A glycine, the one residue with no side chain, sits in a loop between a threonine and an arginine at this binding site, leaving the backbone open to approach. The rest of the site is largely helical. The target is the Na+-translocating membrane potential-generating system MpsC domain-containing protein, or possibly one domain of it, and the binder is a 92-residue minibinder. All structures and binding effects described here are computed, and none is measured.

Target sequence: MAEPQADAQLVSVTSVIANLVVRVTRDATGRGPTQARAYLNGDLVTVVMQDTLTKGEHTLVDFDRKELVLGTRRAFQEAMGPALIAGVEEATGRTVVAFLSSNSVDPDYSVESFILAPQKAALLV

Starting binder: SEKEQEKRDPLILLQSYGEDIVEAKVKDEARAGEARARLSALIREMLQSDDPGRDLAVLERFREVLLAAVGEDGEKSFQIHAQPLRDWAASQ

This is the structural model for those sequences.
């Protein structure tokens, strides 16, 4: 059953979240992904980003140093976690109880996942 | 050599970050070019050095030049991108 507020919104919550994650990434590294899509299904928010590697990171992958690239990406995601969590909480009006990050360098994908606290809405029987 | 790659690769990461963040944050083209040139010179100084302690001092100068150009908000991101070089220096 659709929520009335979701039907009336001028800008979708998922678009807000995708833009937030791109903005935070770009502000921190100087480069954002070329594509980002956010999904909200029940208690799970996922943001899938493509083409996230910088020129230097591409060079390092070509030098067979992908573990160095992945390590730096994980450190970045951990450091930016609080800002991303706060933004997702603001956009959804819900509490984030867990933040998970995953990265691939070939193909070049990054995924940020947020577990939301269950809503107290009526359950269907 | 493998030992040279251990220092070179952290420097590639740091240099790439410096170039990207200056381009994104510094609107005046002349100021951006000057900042990139200064940062590049510091990268070359570290690449040509064989003294990890001196390299960490040069890294501090890199931090100062970078943050003067892009703002203090760049501190956390700088530390993340500099950490591989610090780890390398600590292993020497």

The binder faces the target with helices 1 and 4. Every mutation is in the binder, and each trial is compared with the working design, the best one so far.

## Trial 1: positions 12 and 24

What follows from I to M at position 12 and A to N at position 24? Both lie in helix 1, where I12 rests against target G56, L60 and F63, and A24 against target G30.

Result: The pair comes out behind in the prediction. M12 trades its old partners for target T59, while N24 adds target R26. The loss at position 12 may be responsible, but this trial cannot separate the mutations.

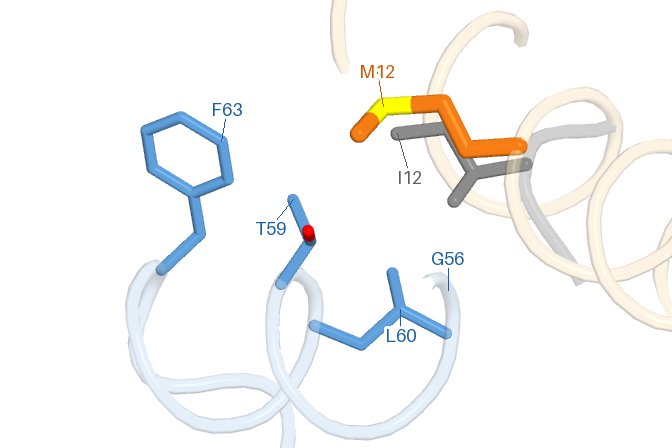
I to M at position 12, with the old side chain in gray, the new one in orange, and target G56, T59, L60 and F63 in blue. Each close-up shows one of several predicted models, with close polar atoms joined by dashes; some don't hold up in repeat predictions, and the text doesn't count them.

## Trial 2: position 12

What does I to M at position 12 do alone, replacing the branched side chain that meets target G56, L60 and F63?

Result: It is predicted to weaken binding. M12 retains only F63. Methionine is also hydrophobic, but its flexible, unbranched chain probably fits this patch less snugly.

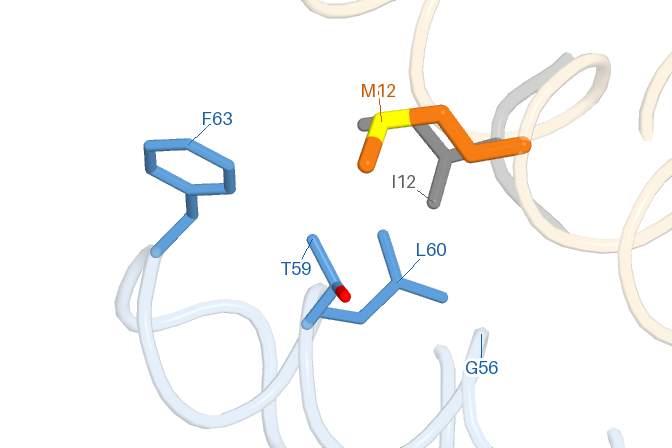
I to M at position 12, with target G56, T59, L60 and F63.

## Trial 3: position 12

How does the small, polar option, I to S at position 12, fare against those same three target residues?

Result: It ranks far lower, and the complex cannot be modelled reliably. Serine likely leaves the hydrophobic patch uncovered.

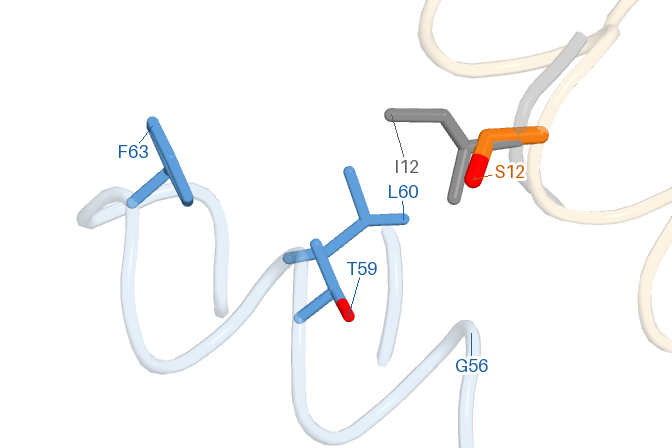
I to S at position 12, beside target G56, T59, L60 and F63.

## Trial 4: positions 13 and 17

What about L to Q at position 13 with Y to E at position 17? In helix 1, L13 touches target L60 and T72, and Y17 touches target T29.

Result: The mutations are expected to reduce affinity sharply, and the binder's placement becomes uncertain. Putting polar groups in place of two nonpolar surfaces may be too costly, though the share of each is unknown.

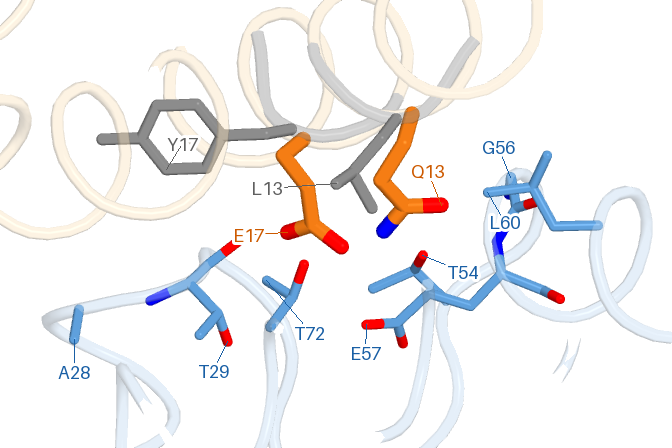
L to Q at position 13 and Y to E at position 17, overlaid on the earlier pose, with target T29, E57, L60 and T72 among the residues drawn.

## Trial 5: position 21

What happens with I to R at position 21, where the helix 1 isoleucine only grazes target R26 through G30?

Result: The variant comes out far behind in the prediction. R21 hydrogen-bonds to the backbone of target D27 and touches G30, but binder A24 and K25 lose their contacts. The long, charged side chain may push that end of the helix away.

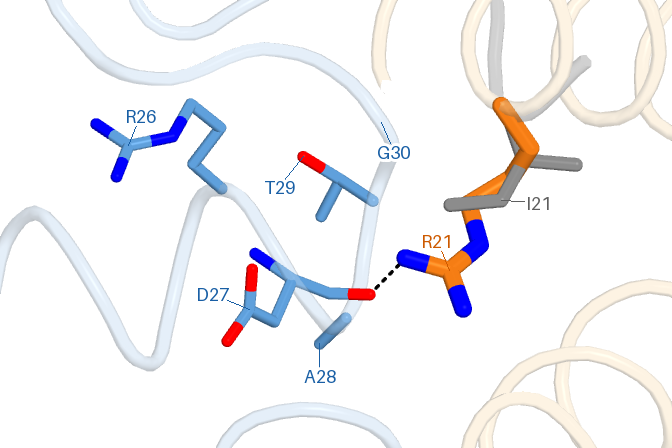
I to R at position 21, with target R26 through G30.

## Trial 6: positions 24 and 74

How do A to N at position 24 and G to Q at position 74 combine? A24 lies against target G30, while G74, in a binder loop, has no consistent partner.

Result: Together they are predicted to strengthen binding, and both enter the working design. N24 stays against G30, and Q74 hydrogen-bonds to the backbone of target D27. That bond may help, but neither mutation is tested alone.

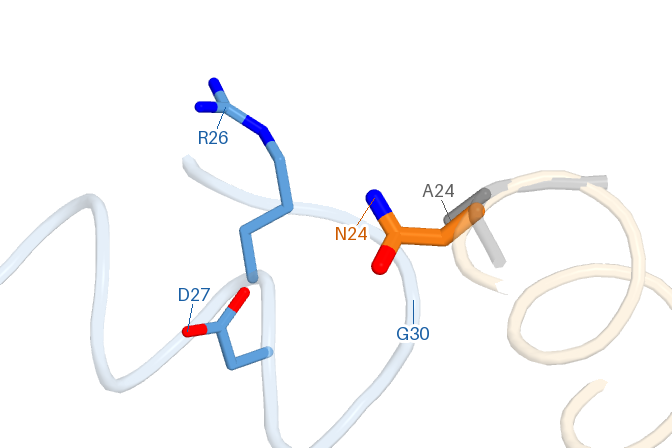
A to N at position 24, with target R26, D27 and G30.

## Trial 7: positions 17 and 84

What comes of Y to Q at position 17 and P to M at position 84? Y17 now just brushes target A28 and T29, and P84, in helix 4, contacts target L68.

Result: This variant ranks much lower. Q17 hydrogen-bonds to the backbone of target T29 and M84 adds target T72, but binder D9, S16 and N24 lose contacts with target R65, T54 and G30, respectively. Either mutation could be shifting the binder.

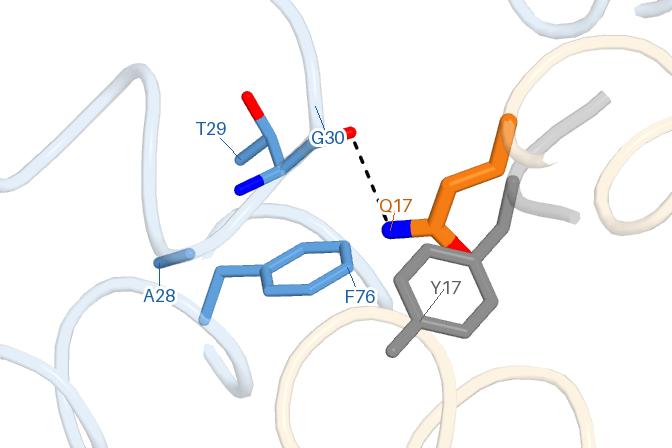
Y to Q at position 17, with target A28, T29, G30 and F76.

## Trial 8: position 12

How does I to M at position 12 behave in the updated design, where I12 meets target G56, T59, L60 and F63?

Result: Again it comes out behind in the prediction. M12 keeps all but G56, suggesting that close fit matters beyond simply reaching the patch.

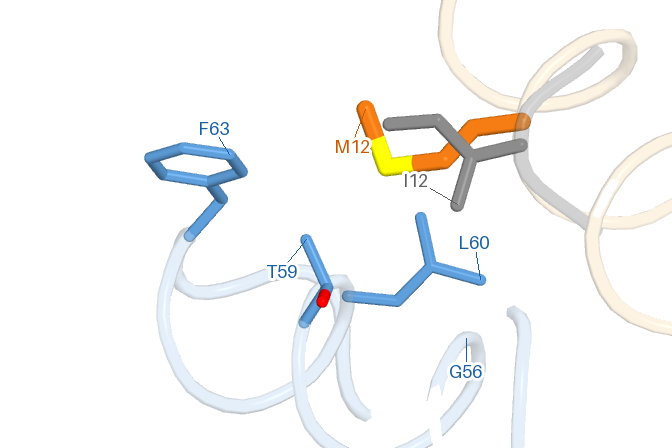
I to M at position 12, near target G56, T59, L60 and F63.

## Trial 9: position 21

What does I to Q at position 21 do, given that I21 now sits against target G30?

Result: Predicted binding is essentially unchanged, and I21 stays. Q21 hydrogen-bonds to the backbone of target D27 and A28, while binder S16 loses its bond to target T54. The gains and losses may cancel.

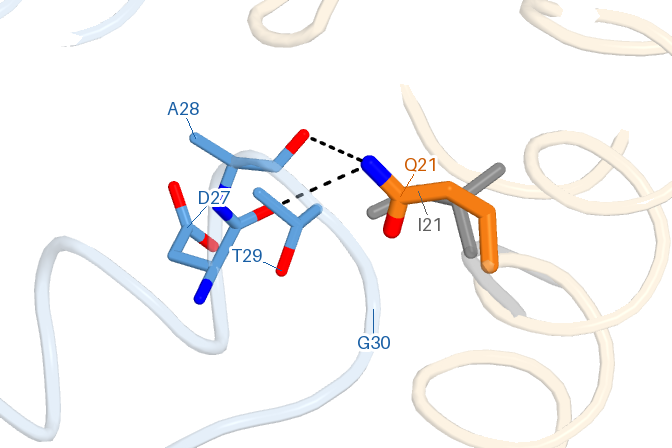
I to Q at position 21, with target D27 through G30.

## Trial 10: position 12

What is the effect of I to E at position 12, which brings a charge to target G56, T59, L60 and F63?

Result: The mutation is expected to reduce affinity. E12 touches only L60, and its carboxylate probably finds little there to repay the loss of surrounding water.

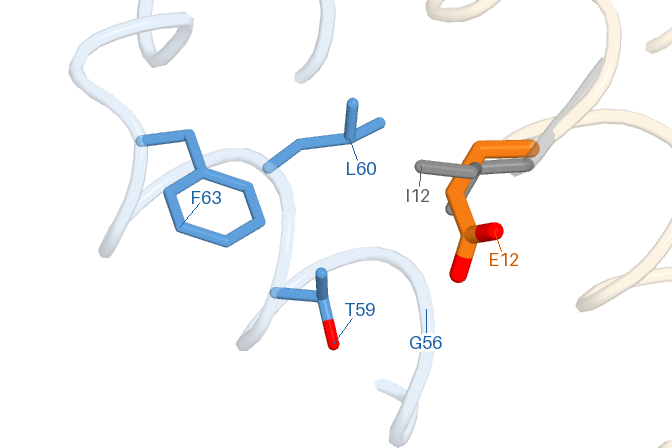
I to E at position 12, with target G56, T59, L60 and F63.

## Trial 11: positions 20 and 84

What about D to I at position 20 with P to I at position 84? D20, in helix 1, touches target G30, and P84 touches target L68.

Result: The pair is predicted to weaken binding greatly, leaving no dependable model of the complex. Either branched side chain might crowd its neighbors, but there are no contacts to confirm this.

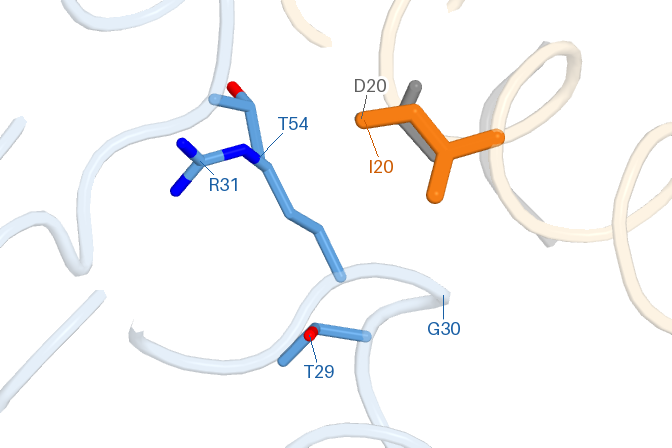
D to I at position 20, overlaid on the earlier pose, with target T29, G30, R31 and T54.

## Trial 12: positions 12 and 23

How does I to M at position 12 fare alongside E to K at position 23? I12 covers target G56, T59, L60 and F63, while E23, in helix 1, makes no lasting contact.

Result: The combination ranks lower. M12 keeps only T59 and L60, and K23 also stays clear of the target. Methionine's earlier results make it the likelier cause.

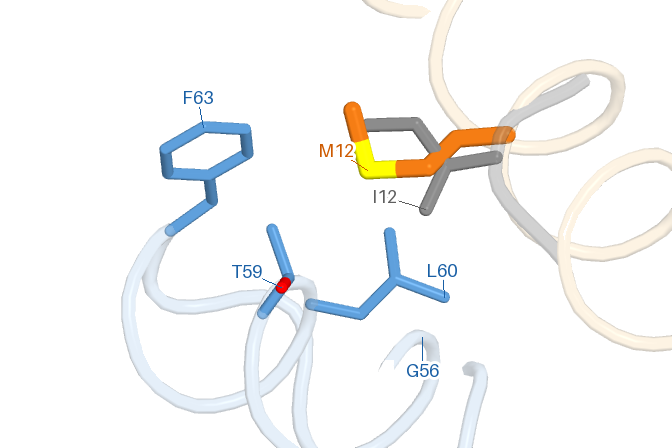
I to M at position 12, shown with target G56, T59, L60 and F63.

## Trial 13: position 81

What does H to M at position 81 do in helix 4, where H81 leans on target F76?

Result: It is expected to enhance affinity and joins the working design. M81 touches both F76 and target T72. A flexible, nonpolar chain plausibly suits this surface better than a polar ring.

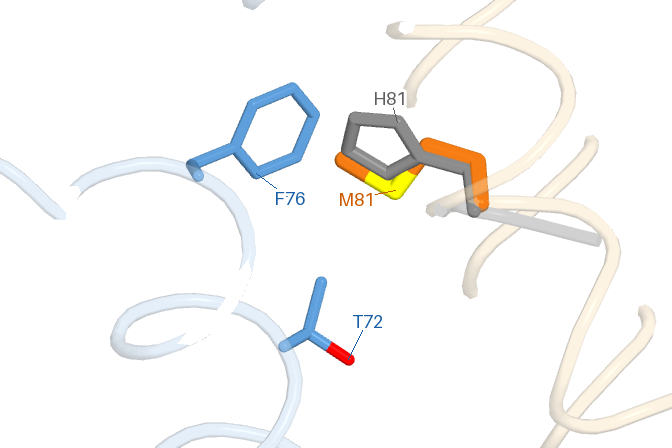
H to M at position 81, with target T72 and F76.

## Trial 14: position 25

What follows from K to F at position 25, where the helix 1 lysine forms a salt bridge with target D27?

Result: The mutation comes out ahead in the prediction and is kept. F25 lies against D27 without the salt bridge. Binder Y17 gains contacts with target T54 and E57, including a hydrogen bond to E57, while binder Q74 loses its bond to D27, and S77 and M81 leave target F76. The benefit may come from a reseating of helix 1.

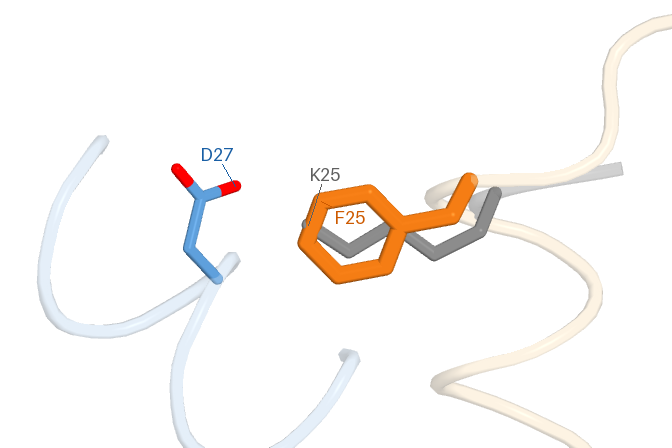
K to F at position 25, with target D27.

## Trial 15: positions 13 and 24

What about L to V at position 13 with N to F at position 24? L13 contacts target L60 and L68, and N24 now hydrogen-bonds to target R26 and D27.

Result: The variant ranks far lower, with no reliable placement. Valine has less reach and phenylalanine cannot make those side-chain bonds, so either could be responsible.

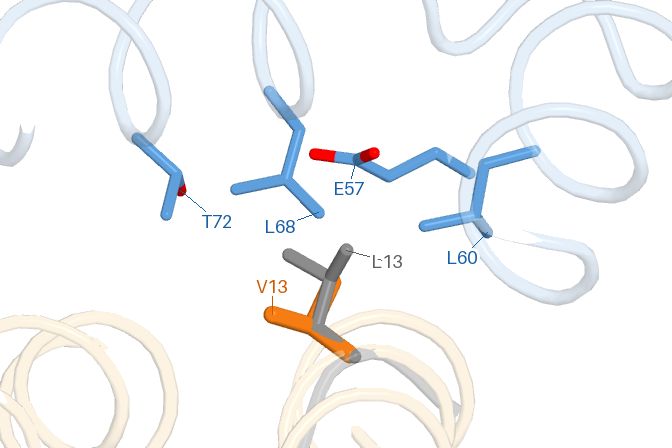
L to V at position 13, overlaid on the earlier pose, with target E57, L60, L68 and T72.

## Trial 16: positions 12 and 21

How do I to M at position 12 and I to F at position 21 combine? I12 touches target G56 and L60, and I21 touches target T29 and G30.

Result: They are predicted to weaken binding. M12 exchanges G56 for T59, F21 adds target A28, and binder N24 loses both hydrogen bonds. Since methionine alone ranks lower in earlier trials, the ring's own effect is unclear.

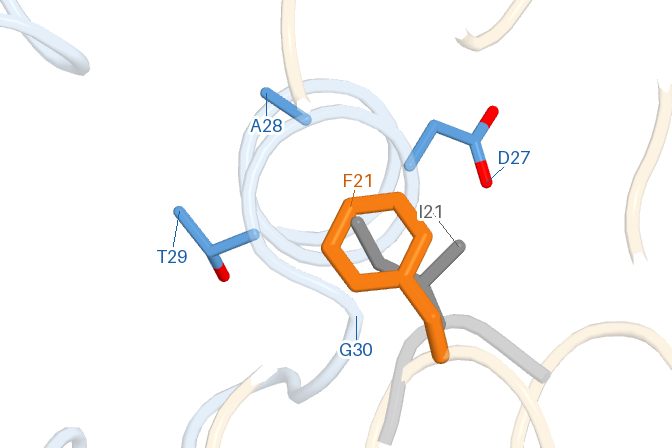
I to F at position 21, with target D27 through G30.

## Trial 17: position 17

What does Y to V at position 17 do? Y17 now spans target T29, T54, E57, T72 and F76, and hydrogen-bonds to E57.

Result: A large drop in affinity is expected, and the binding arrangement is unresolved. Valine is probably too short to bridge these residues, and it has no hydroxyl for E57.

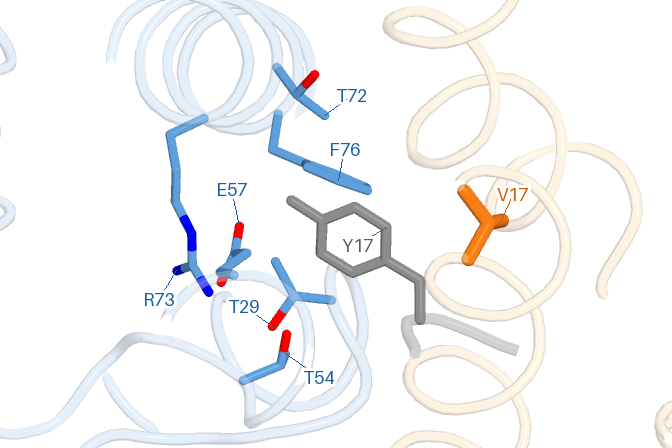
Y to V at position 17, overlaid on the earlier pose, with target T29, T54, E57, T72, R73 and F76.

## Trial 18: position 13

What happens with L to F at position 13, enlarging the side chain that meets target L60 and L68?

Result: It comes out far behind in the prediction. F13 exchanges L68 for target T72, binder S16 and Y17 lose their hydrogen bonds to target T54 and E57, and Y17 leaves T54. The ring seems to displace its neighbors along the helix.

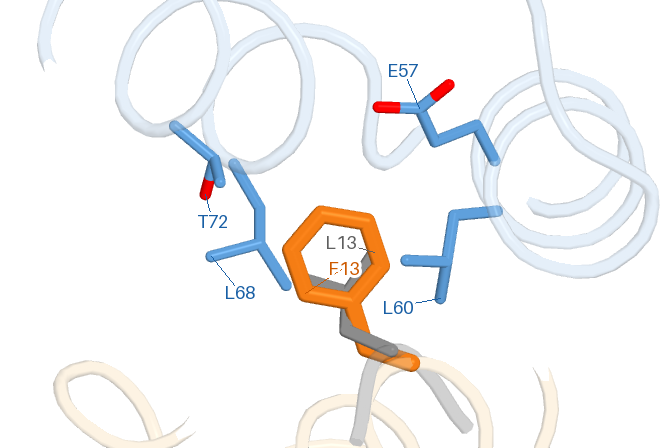
L to F at position 13, with target E57, L60, L68 and T72.

## Trial 19: position 20

What does D to N at position 20 do, removing a charge beside target G30 while keeping the shape?

Result: The variant ranks lower. N20 still touches G30, but binder Y17 loses target T54 and E57, even as the contacts of binder Q74, S77 and M81 lost in trial 14 return. The negative charge may help seat the helix near target R31, although no salt bridge is seen.

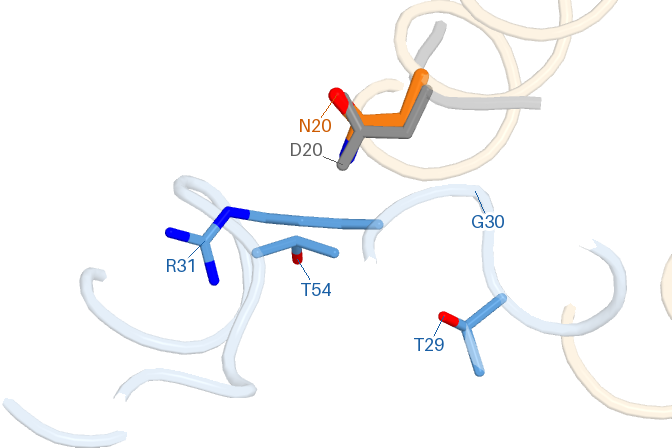
D to N at position 20, with target T29, G30, R31 and T54.

## The final design

The best design overall comes from trial 14. It carries A to N at position 24, K to F at position 25, G to Q at position 74 and H to M at position 81. It ranks far higher than the start, and its interface is predicted with confidence.

Final binder: SEKEQEKRDPLILLQSYGEDIVENFVKDEARAGEARARLSALIREMLQSDDPGRDLAVLERFREVLLAAVGEDQEKSFQIMAQPLRDWAASQ

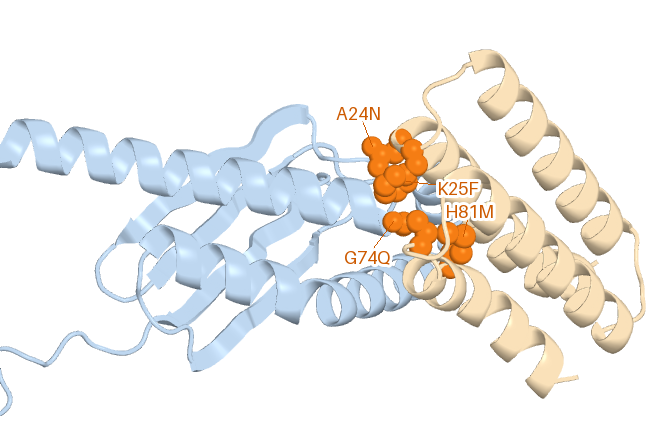
The final complex, with the target in pale blue, the binder in pale orange and the side chains that differ from the start as orange spheres.

## What this target wants

The predictions favor an interface carried mainly by binder helix 1. Isoleucine at position 12 and leucine at position 13 cover the hydrophobic patch around target L60, and tyrosine at position 17 combines broad packing with a hydrogen bond to target E57. Around target D27 and G30, the preferred set is aspartate at position 20, isoleucine or glutamine at 21, asparagine at 24 and phenylalanine at 25.

Binder D9 adds a salt bridge to target R65, and S16 hydrogen-bonds to target T54 and G56, though neither is mutated here. In helix 4, binder K76, S77, I80 and P84 meet target A79, A28, A75 with F76, and L68, respectively. Methionine is favored over histidine at position 81, although neither M81 nor Q74 holds a steady contact in the final model.

The predictions disfavor methionine, serine or glutamate at position 12, phenylalanine at 13, valine at 17, asparagine at 20 and arginine at 21. Replacements for P84 rank far lower too, but are tested only in pairs. Across the site, a new contact appears to be worth little if it unsettles the rest of helix 1.